# Binding a helix and a strand on S-adenosylmethionine decarboxylase

How can one small protein satisfy charged side chains, nonpolar patches and exposed backbone all at once? That is the problem posed by this site on S-adenosylmethionine decarboxylase from Actinomycetes, where a helical surface carrying both acidic and basic groups lies beside a strand. Polar groups that give up water need new partners, while nonpolar ones need a close fit.

Target sequence: MLDFDFSGTHVIADVYDIEPQAVSDESRIVAALAEGITRSGATICGMQTKRFEPAGFTAMFLLSESHVSVHTYPDQNSLFFDAFTCGSRCNPERVIDHLIAALGECSHRVEIIKRGGPGEIYTRTAA

Starting 90-residue minibinder: GRESFVSEEELEAFEELVRAVEGFSPDEATDRAAEELRRLYPDLSEELFARQVERMREALRENPEQAAQLAFANLAAFHGVYLDEQERRQ

Modelled complex:
Amino acid sequence: MLDFDFSGTHVIADVYDIEPQAVSDESRIVAALAEGITRSGATICGMQTKRFEPAGFTAMFLLSESHVSVHTYPDQNSLFFDAFTCGSRCNPERVIDHLIAALGECSHRVEIIKRGGPGEIYTRTAA
Amino acid sequence: GRESFVSEEELEAFEELVRAVEGFSPDEATDRAAEELRRLYPDLSEELFARQVERMREALRENPEQAAQLAFANLAAFHGVYLDEQERRQ
């Protein structure tokens, strides 16, 4: 459909009211993300994690198709998620869906942004 | 809902496999993991199995300082390949 291949899908999510043991379970979260990434059609090229004091961690995945990240806040039973995949082949929504399913009972807000595509590029001027 | 396949038993198995290959080179770790993965997923097609093994090998070769976390992630990714194949065969 598009003659223009500068495109992608960005999924941004806030997840709340996560069970305390689930939000602190780094192994489960990383496994769910990796399973979800694979089921989205994307390929894991690398990853990095960082644990913070007193609690919480960040995991970031480098994909052939771009990235996925999470940032957990165990003291607030919450996490931030974002995933971006270039083009139209991958379905990054499957990553957040898989993560939410793995976390069990929780609340969430998800926004999906289509990026790029045909059209005029807007230039912002300095104020 | 039913797409979460990360059970406690599966997490424990992945962690045990990562521990069993700790300290090996990327190639040796991948080869050892592949032996166990073939036993765990005997019905996965040879093409899909081989493709995922090579993805794991490449990722470990490129990221030696994050080998344990990345090995764990790739084991979970392998399970994801299996689940997709099962879903497609329905």
């Amino acid at each position: 459909m598009l003659d223009f291949d500068f495109s992608g899908t960005h999924v941004i999510a806030d997840v709340y009211d996560i069970e305390p043991q689930a939000v602190s379970d780094e192994s489960r979260i990383v496994a769910a993300l990796a399973e979800g990434i694979t089921r989205s059609g994307a390929t894991i090229c690398g990853m990095q994690t960082k644990r913070f004091e007193p609690a919480g961690f960040t995991a970031m995945f480098l994909l052939s198709e771009s990235h996925v990240s999470v940032h957990t806040y165990p003291d607030q039973n919450s996490l931030f998620f974002d995933a971006f995949t270039c083009g139209s082949r991958c379905n990054p929504e499957r990553v957040i869906d898989h993560l939410i399913a793995a976390l069990g009972e929780c609340s969430h807000r998800v926004e999906i942004i289509k990026r790029g595509g045909p059209g005029e590029i807007y230039t912002r001027t300095a104020a | 809902g039913r797409e979460s396949f990360v059970s406690e038993e599966e997490l424990e198995a992945f962690e045990e496999l990562v521990r069993a290959v700790e300290g090996f080179s990327p190639d040796e770790a991948t080869d050892r993991a592949a032996e166990e993965l073939r036993r765990l997923y005997p019905d996965l097609s040879e093409e899909l199995f081989a493709r995922q093994v090579e993805r794991m090998r490449e990722a470990l070769r490129e990221n030696p300082e994050q080998a344990a976390q990345l090995a764990f992630a790739n084991l979970a990714a392998f399970h994801g390949v299996y689940l997709d194949e099962q879903e497609r065969r329905q």

All structures and outcomes here come from a structure prediction model, so real binding may differ.

At the outset, the binder's N-terminal loop and helix 1 meet the target around Ser27 and Arg28. Binder helix 4 runs along the target helix from Ser27 to Arg39 and also touches the strand at Gly46, Met47 and Thr49. Each trial mutates the best design so far, called the template, and is compared with it.

## Trial 1: N74Q

What happens when an amide side chain in binder helix 4 grows by one carbon?

Result: N74Q is predicted to strengthen binding and becomes the template.

Asn74 has no lasting contact with the target, whereas Gln74 forms a hydrogen bond with the backbone of target Ile44, in the loop preceding the strand. The chemical group is unchanged, so the benefit probably comes from reach.

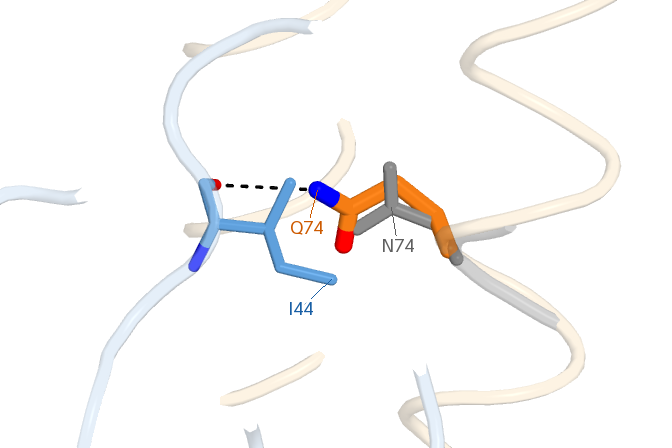
N74Q beside target Ile44, with the old side chain in gray, the new one in orange and target residues in blue. Only one of the repeated predictions is pictured each time, with dashes for its possible hydrogen bonds; some don't hold up in repeat predictions, and the text doesn't count them.

## Trial 2: H79D

How does aspartate fare in place of histidine further along helix 4?

Result: H79D is strongly disfavored by the calculation, and the template stands.

His79 rests against target Glu35. With Asp79, the model cannot place the binder reliably, so there are no new contacts to read. Repulsion between neighboring carboxylates is a likely cause.

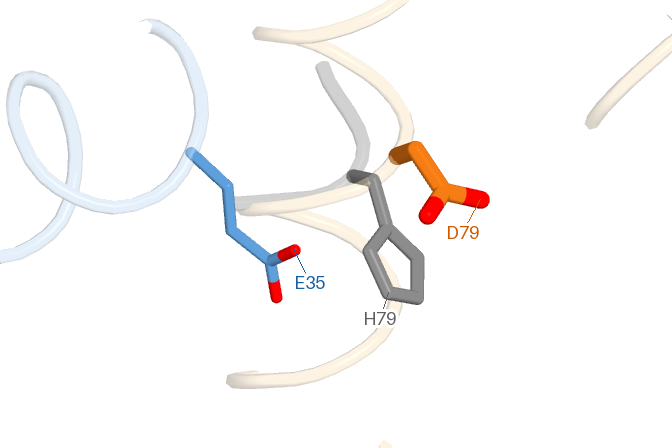
H79D beside target Glu35.

## Trial 3: F5W/E8D/H79Y

What follows from enlarging two rings and shortening an acid in helix 1?

Result: The combination is predicted to weaken binding greatly and is dropped.

In the binder's N-terminal loop, Phe5 lies against target His98, Ala101 and Ala102; Trp5 touches Arg28 and Ala102 instead. Asp8 keeps the salt bridge that Glu8 makes with target Arg28, and Tyr79 still meets Glu35. Much of the contact survives, leaving the size of the penalty unexplained.

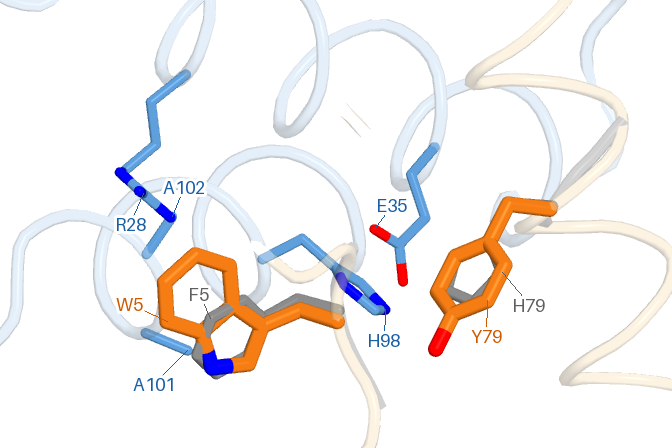
F5W and H79Y with target Arg28, Glu35, His98, Ala101 and Ala102.

## Trial 4: F5I/A76K/L83Y

How does isoleucine in the N-terminal loop combine with lysine and tyrosine in helix 4?

Result: These mutations are predicted to be very damaging, so the template is unchanged.

No dependable binding arrangement emerges. In the template, Phe5 covers the target's His98 patch, Ala76 sits against target Ala31, and Leu83 leans on target Arg39. A long, charged lysine may not fit where alanine meets alanine, but this trial cannot separate the three effects.

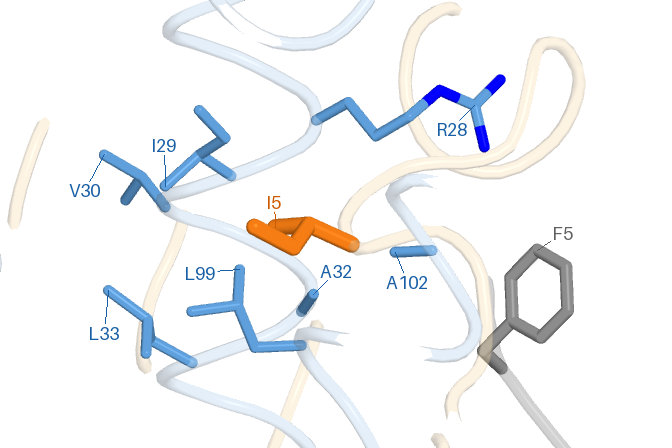
F5I, laid onto the template's pose, near target Arg28, Ala32, Leu99 and Ala102.

## Trial 5: F5N/A77T/D84L

What if two nonpolar side chains turn polar while an acid turns nonpolar?

Result: The calculation strongly disfavors the set, and it is discarded.

The binder's position becomes uncertain. Leu84 cannot reproduce the salt bridges from Asp84, in helix 4, to target Arg39 and Arg94. Asn5 gives up the phenyl ring, and Thr77 adds a branch where Ala77 grazes target Ala34 and Thr38. Any of these could contribute.

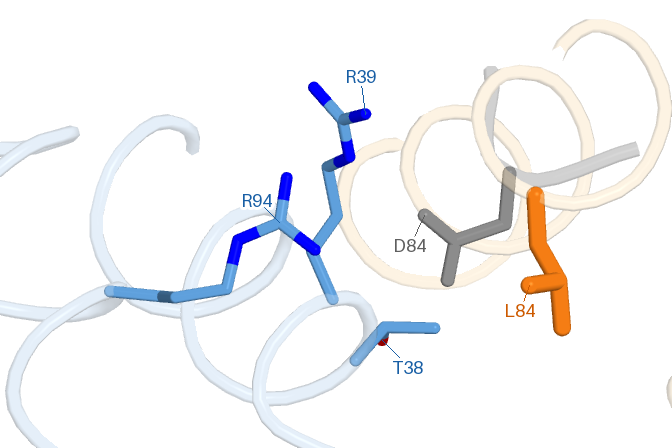
D84L, laid onto the template's pose, with target Thr38, Arg39 and Arg94.

## Trial 6: A76L

What does leucine do in place of alanine in the middle of helix 4?

Result: A76L is predicted to destabilize the complex severely and is not kept.

Ala76 fits against target Ala31, and with Leu76 no convincing complex forms in the model. Leucine is nonpolar and well suited to helices, so size is the likely trouble: the helices seem to approach too closely to admit it. That would also fit the earlier result with Lys76.

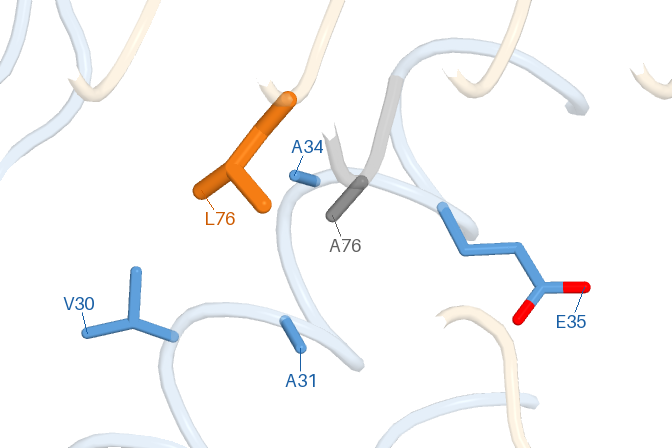
A76L with target Val30, Ala31, Ala34 and Glu35.

## Trial 7: N63K/L70F/L83N

What comes of lysine in the loop before helix 4, with phenylalanine and asparagine in the helix itself?

Result: Binding is predicted to weaken sharply, and the template stays.

The model finds no reliable placement. Binder Asn63 normally hydrogen-bonds to the backbone of target Cys45, while Leu70 lies over Gly46 and Met47. Lysine and phenylalanine may both suit this strand poorly, although Asn83 also replaces the leucine touching target Arg39.

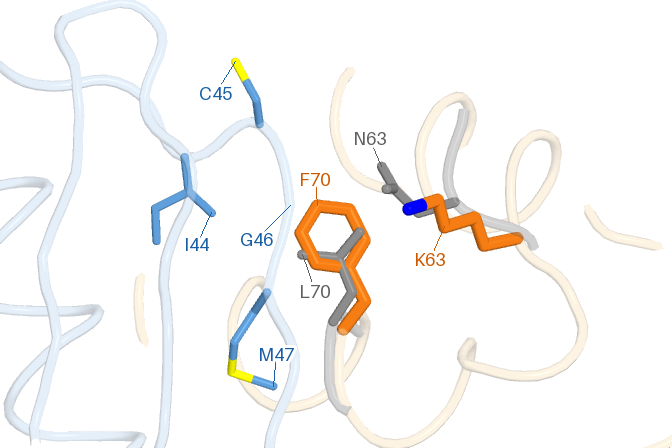
L70F and N63K with target Ile44, Cys45, Gly46 and Met47.

## Trial 8: V6P/L70M/A76M

How does the binder respond to proline in its N-terminal loop and two methionines in helix 4?

Result: This variant is heavily disfavored by the calculation and is set aside.

Its docking is unresolved. In this template, Val6 makes a backbone hydrogen bond to target Glu35, and proline has no backbone NH to donate. Met76 probably crowds target Ala31, as inferred for leucine, so little can be concluded about Met70 on the strand.

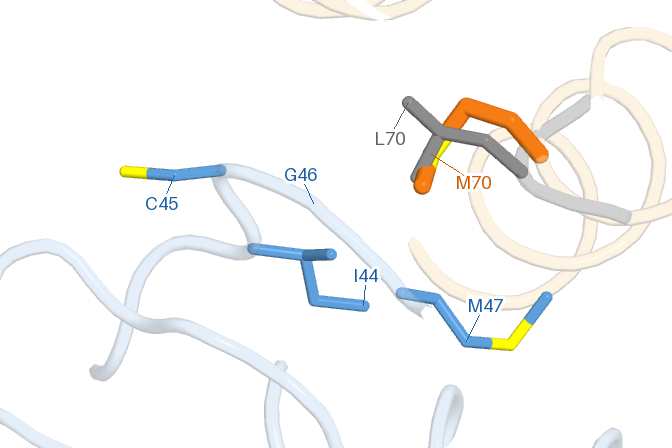
L70M with target Ile44, Cys45, Gly46 and Met47.

## Trial 9: F5V/H79R/G80A

What happens with valine in the N-terminal loop and an arginine–alanine pair in helix 4?

Result: The three mutations together are predicted to stabilize the complex, giving a new template.

Arg79 keeps the contact that histidine made with target Glu35 and adds a salt bridge, a charge match consistent with the penalty for Asp79. Gly80 only brushed target Glu35, Thr38 and Arg39; Ala80 settles against them and may also steady the helix. Val5 retains target Ala101 and Ala102 but gives up His98, and binder Leu83 loosens from target Arg39. No one mutation can claim the gain.

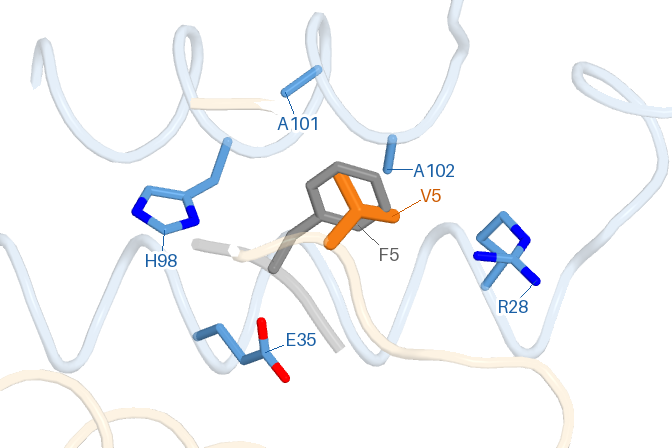
F5V with target Arg28, Glu35, His98, Ala101 and Ala102.

## Trial 10: E15V

What is the effect of exchanging an acid in helix 1 for valine?

Result: E15V is predicted to be tolerated, with no clear gain, so the template keeps Glu15.

Glu15 hydrogen-bonds to target Ser27, which Val15 only skims. Elsewhere, binder Glu3 gains a salt bridge with target Arg94 but also comes against the like-charged Asp97. The hydrogen bond may matter little, or these shifts may offset its loss.

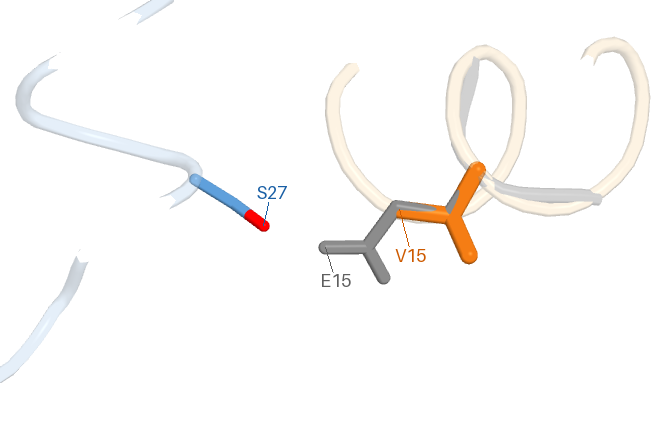
E15V beside target Ser27.

## Trial 11: E8A/A77R/L83A

What if two side chains shrink to alanine while an alanine in helix 4 becomes arginine?

Result: A large loss of binding is predicted, and none of these is carried forward.

The model cannot settle on a complex. Ala8 removes an acid lying near target Asp25, but also its salt bridge with Arg28. Ala77 now rests on target Thr38, where arginine may be too bulky. Leu83 has only a marginal contact with target Arg39 to lose.

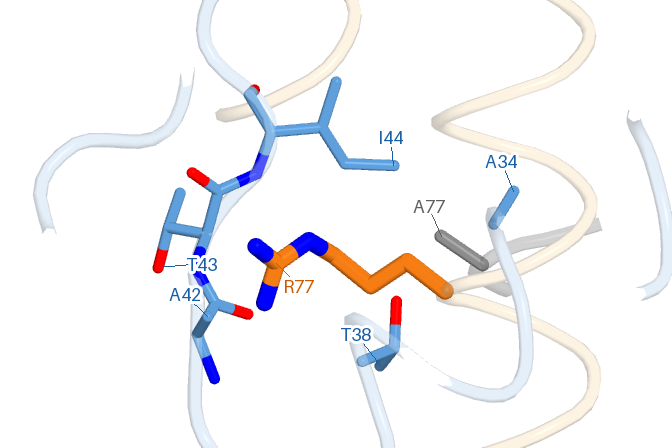
A77R, laid onto the template's pose, with target Ala34, Thr38, Ala42, Thr43 and Ile44.

## Trial 12: E15D/Q66R/L70K

How does a shorter acid in helix 1 combine with two positive charges near the start of helix 4?

Result: The set is predicted to be highly damaging, leaving the template in place.

No trustworthy placement remains. Lys70 brings charge to where leucine covers target Gly46 and Met47, and Arg66 replaces a loop glutamine that lightly touches Met47 and Gln48. Since Val15 is tolerated without the Ser27 hydrogen bond, these strand-facing changes are more suspect than Asp15.

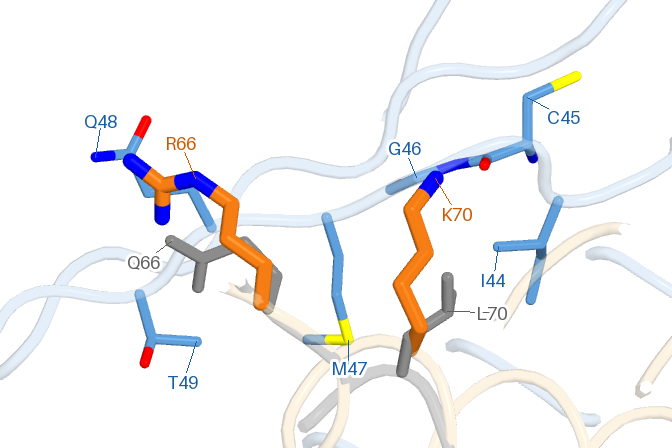
L70K and Q66R, laid onto the template's pose, along target Ile44 to Thr49.

## Trial 13: E8K/E15R/F72Y

What follows from reversing two charges in helix 1 and adding a hydroxyl in helix 4?

Result: The calculation disfavors this combination by a wide margin, and it is dropped.

The binding geometry is undetermined. Lys8 would face target Arg28 with a like charge in place of a salt bridge, and Arg15 replaces the partner of nearby Ser27. Phe72 nestles against target Ser27, Val30 and Ala31, where tyrosine's hydroxyl may lack room or a partner.

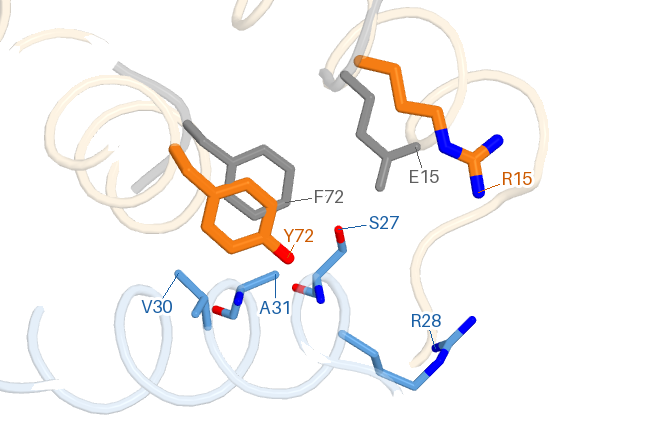
F72Y and E15R, laid onto the template's pose, with target Ser27, Arg28, Val30 and Ala31.

## Trial 14: S4Q/Q74V/D84L

How does glutamine in the N-terminal loop fare alongside two nonpolar replacements in helix 4?

Result: The complex is predicted to be much less stable, so the template holds.

Val74 cannot make glutamine's hydrogen bond to the backbone of target Ile44. Leu84 still touches target Arg39 but lacks aspartate's salt bridge. Binder Leu70 also slips from target Met47, and Ala80 from Arg39, while Gln4, like serine, makes only glancing contact. The missing polar bonds plausibly explain the loss, in agreement with the first trial.

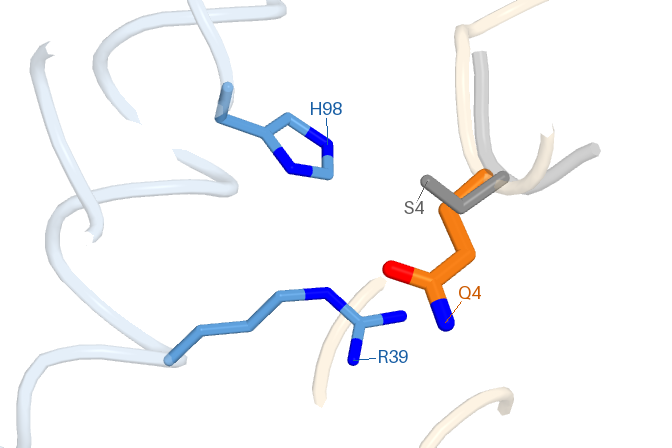
S4Q with target Arg39 and His98.

## Trial 15: S4E/R55Q/L83K

What does redistributing charge across the N-terminal loop, helix 3 and helix 4 do?

Result: Predicted binding is essentially unchanged, and the template is retained.

Glu4 remains peripheral, and Lys83, like leucine, hardly reaches target Arg39. Gln55 sits more closely on target Thr43 than arginine does, while binder Glu3 picks up contact with target His98 and a salt bridge to Arg94. These edge positions appear permissive, and added contacts need not bring a gain.

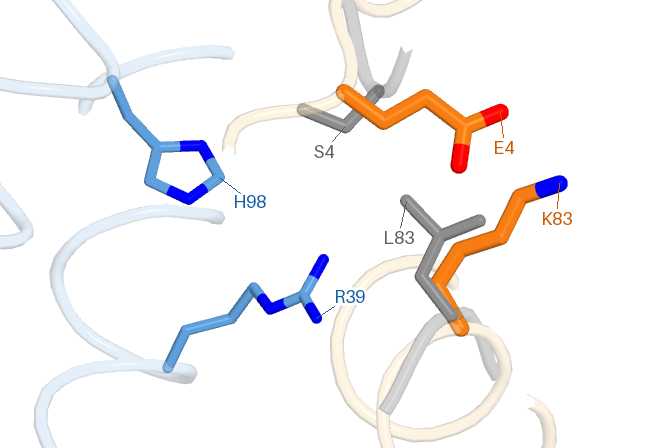
S4E and L83K with target Arg39 and His98.

## Trial 16: R2H/Q74A/A77W

What comes of histidine near the N-terminus, with alanine and tryptophan in helix 4?

Result: These changes are predicted to weaken binding drastically and are not kept.

The model gives no credible arrangement. Arg2 has no regular target contact to lose. Ala74, however, forfeits the hydrogen bond to target Ile44, and Trp77 puts a large ring where a methyl group meets target Thr38. Either could account for the outcome.

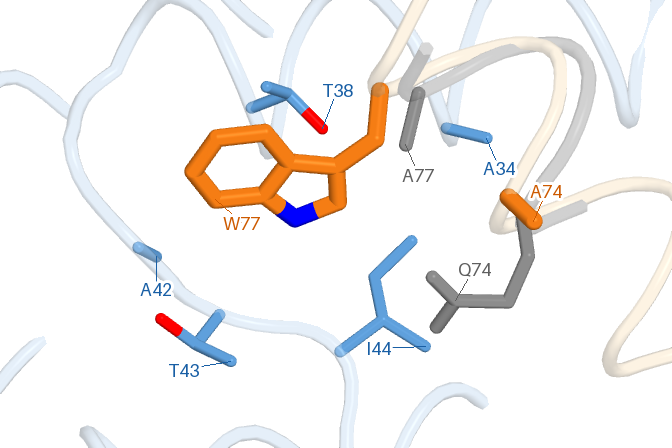
A77W and Q74A, laid onto the template's pose, with target Ala34, Thr38, Ala42, Thr43 and Ile44.

## Trial 17: V5L/R39K/Q66N

What is the effect of three conservative swaps, two in loops and one in helix 2?

Result: Together they are predicted to be advantageous, and the variant becomes the template.

Where Gln66 only brushed the strand, Asn66 lies against target Met47 and Gln48 and hydrogen-bonds to the Met47 backbone. Leu5 keeps valine's contacts with target Ala101 and Ala102. The binder's own residue 39 stays clear of the target as either arginine or lysine. Asn66 offers the clearest explanation, though it is not tested alone.

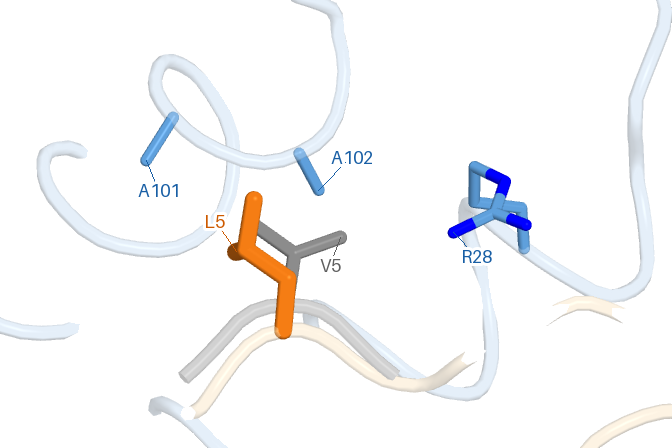
V5L with target Arg28, Ala101 and Ala102.

## The resulting design

The best design is that of trial 17, which carries F5L/R39K/Q66N/N74Q/H79R/G80A relative to the start. It is predicted to bind far better than the starting design, with a confidently modelled interface.

Final sequence: GRESLVSEEELEAFEELVRAVEGFSPDEATDRAAEELRKLYPDLSEELFARQVERMREALRENPENAAQLAFAQLAAFRAVYLDEQERRQ

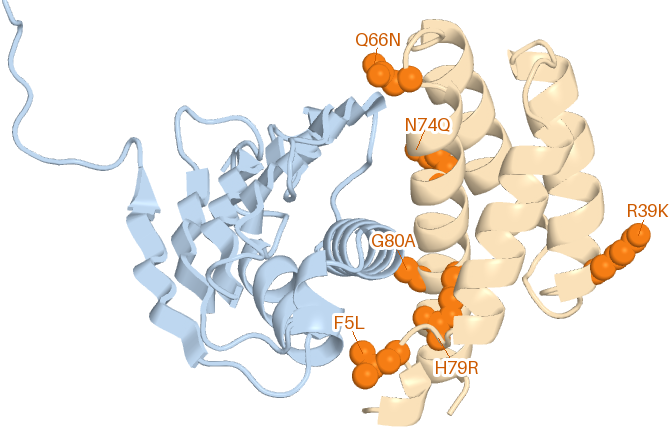
The final complex, with the target in pale blue, the binder in pale orange and side chains that differ from the start as orange spheres.

## What does this target want from a binder?

Along the strand and the loop before it, the predictions favor amides of the right length. Binder Gln74, Asn63 and Asn66 bond to the backbone of target Ile44, Cys45 and Met47, respectively, and Gln69 bonds to Thr49. Gln74 has the most direct support. Beside them, Leu70 supplies nonpolar cover for target Gly46 and Met47.

Against the target helix, they favor a close fit: binder Phe72 by target Val30 and Ala31, and small side chains at 76, 77 and 80. They also favor complementary charges, with binder Glu8 facing target Arg28, Arg79 facing Glu35, and Asp84 and Glu87 facing Arg39. Valine or leucine at binder position 5 suits target Ala101 and Ala102, while positions 4, 15, 55 and 83 allow some variation.

The clearest things to avoid, each computed to be very damaging alone, are bulk at binder position 76 and an acid at 79. Enlarging Ala77, replacing Leu70, or removing Gln74 or the acids at 8 and 84 also looks risky, though that evidence comes from combined mutations.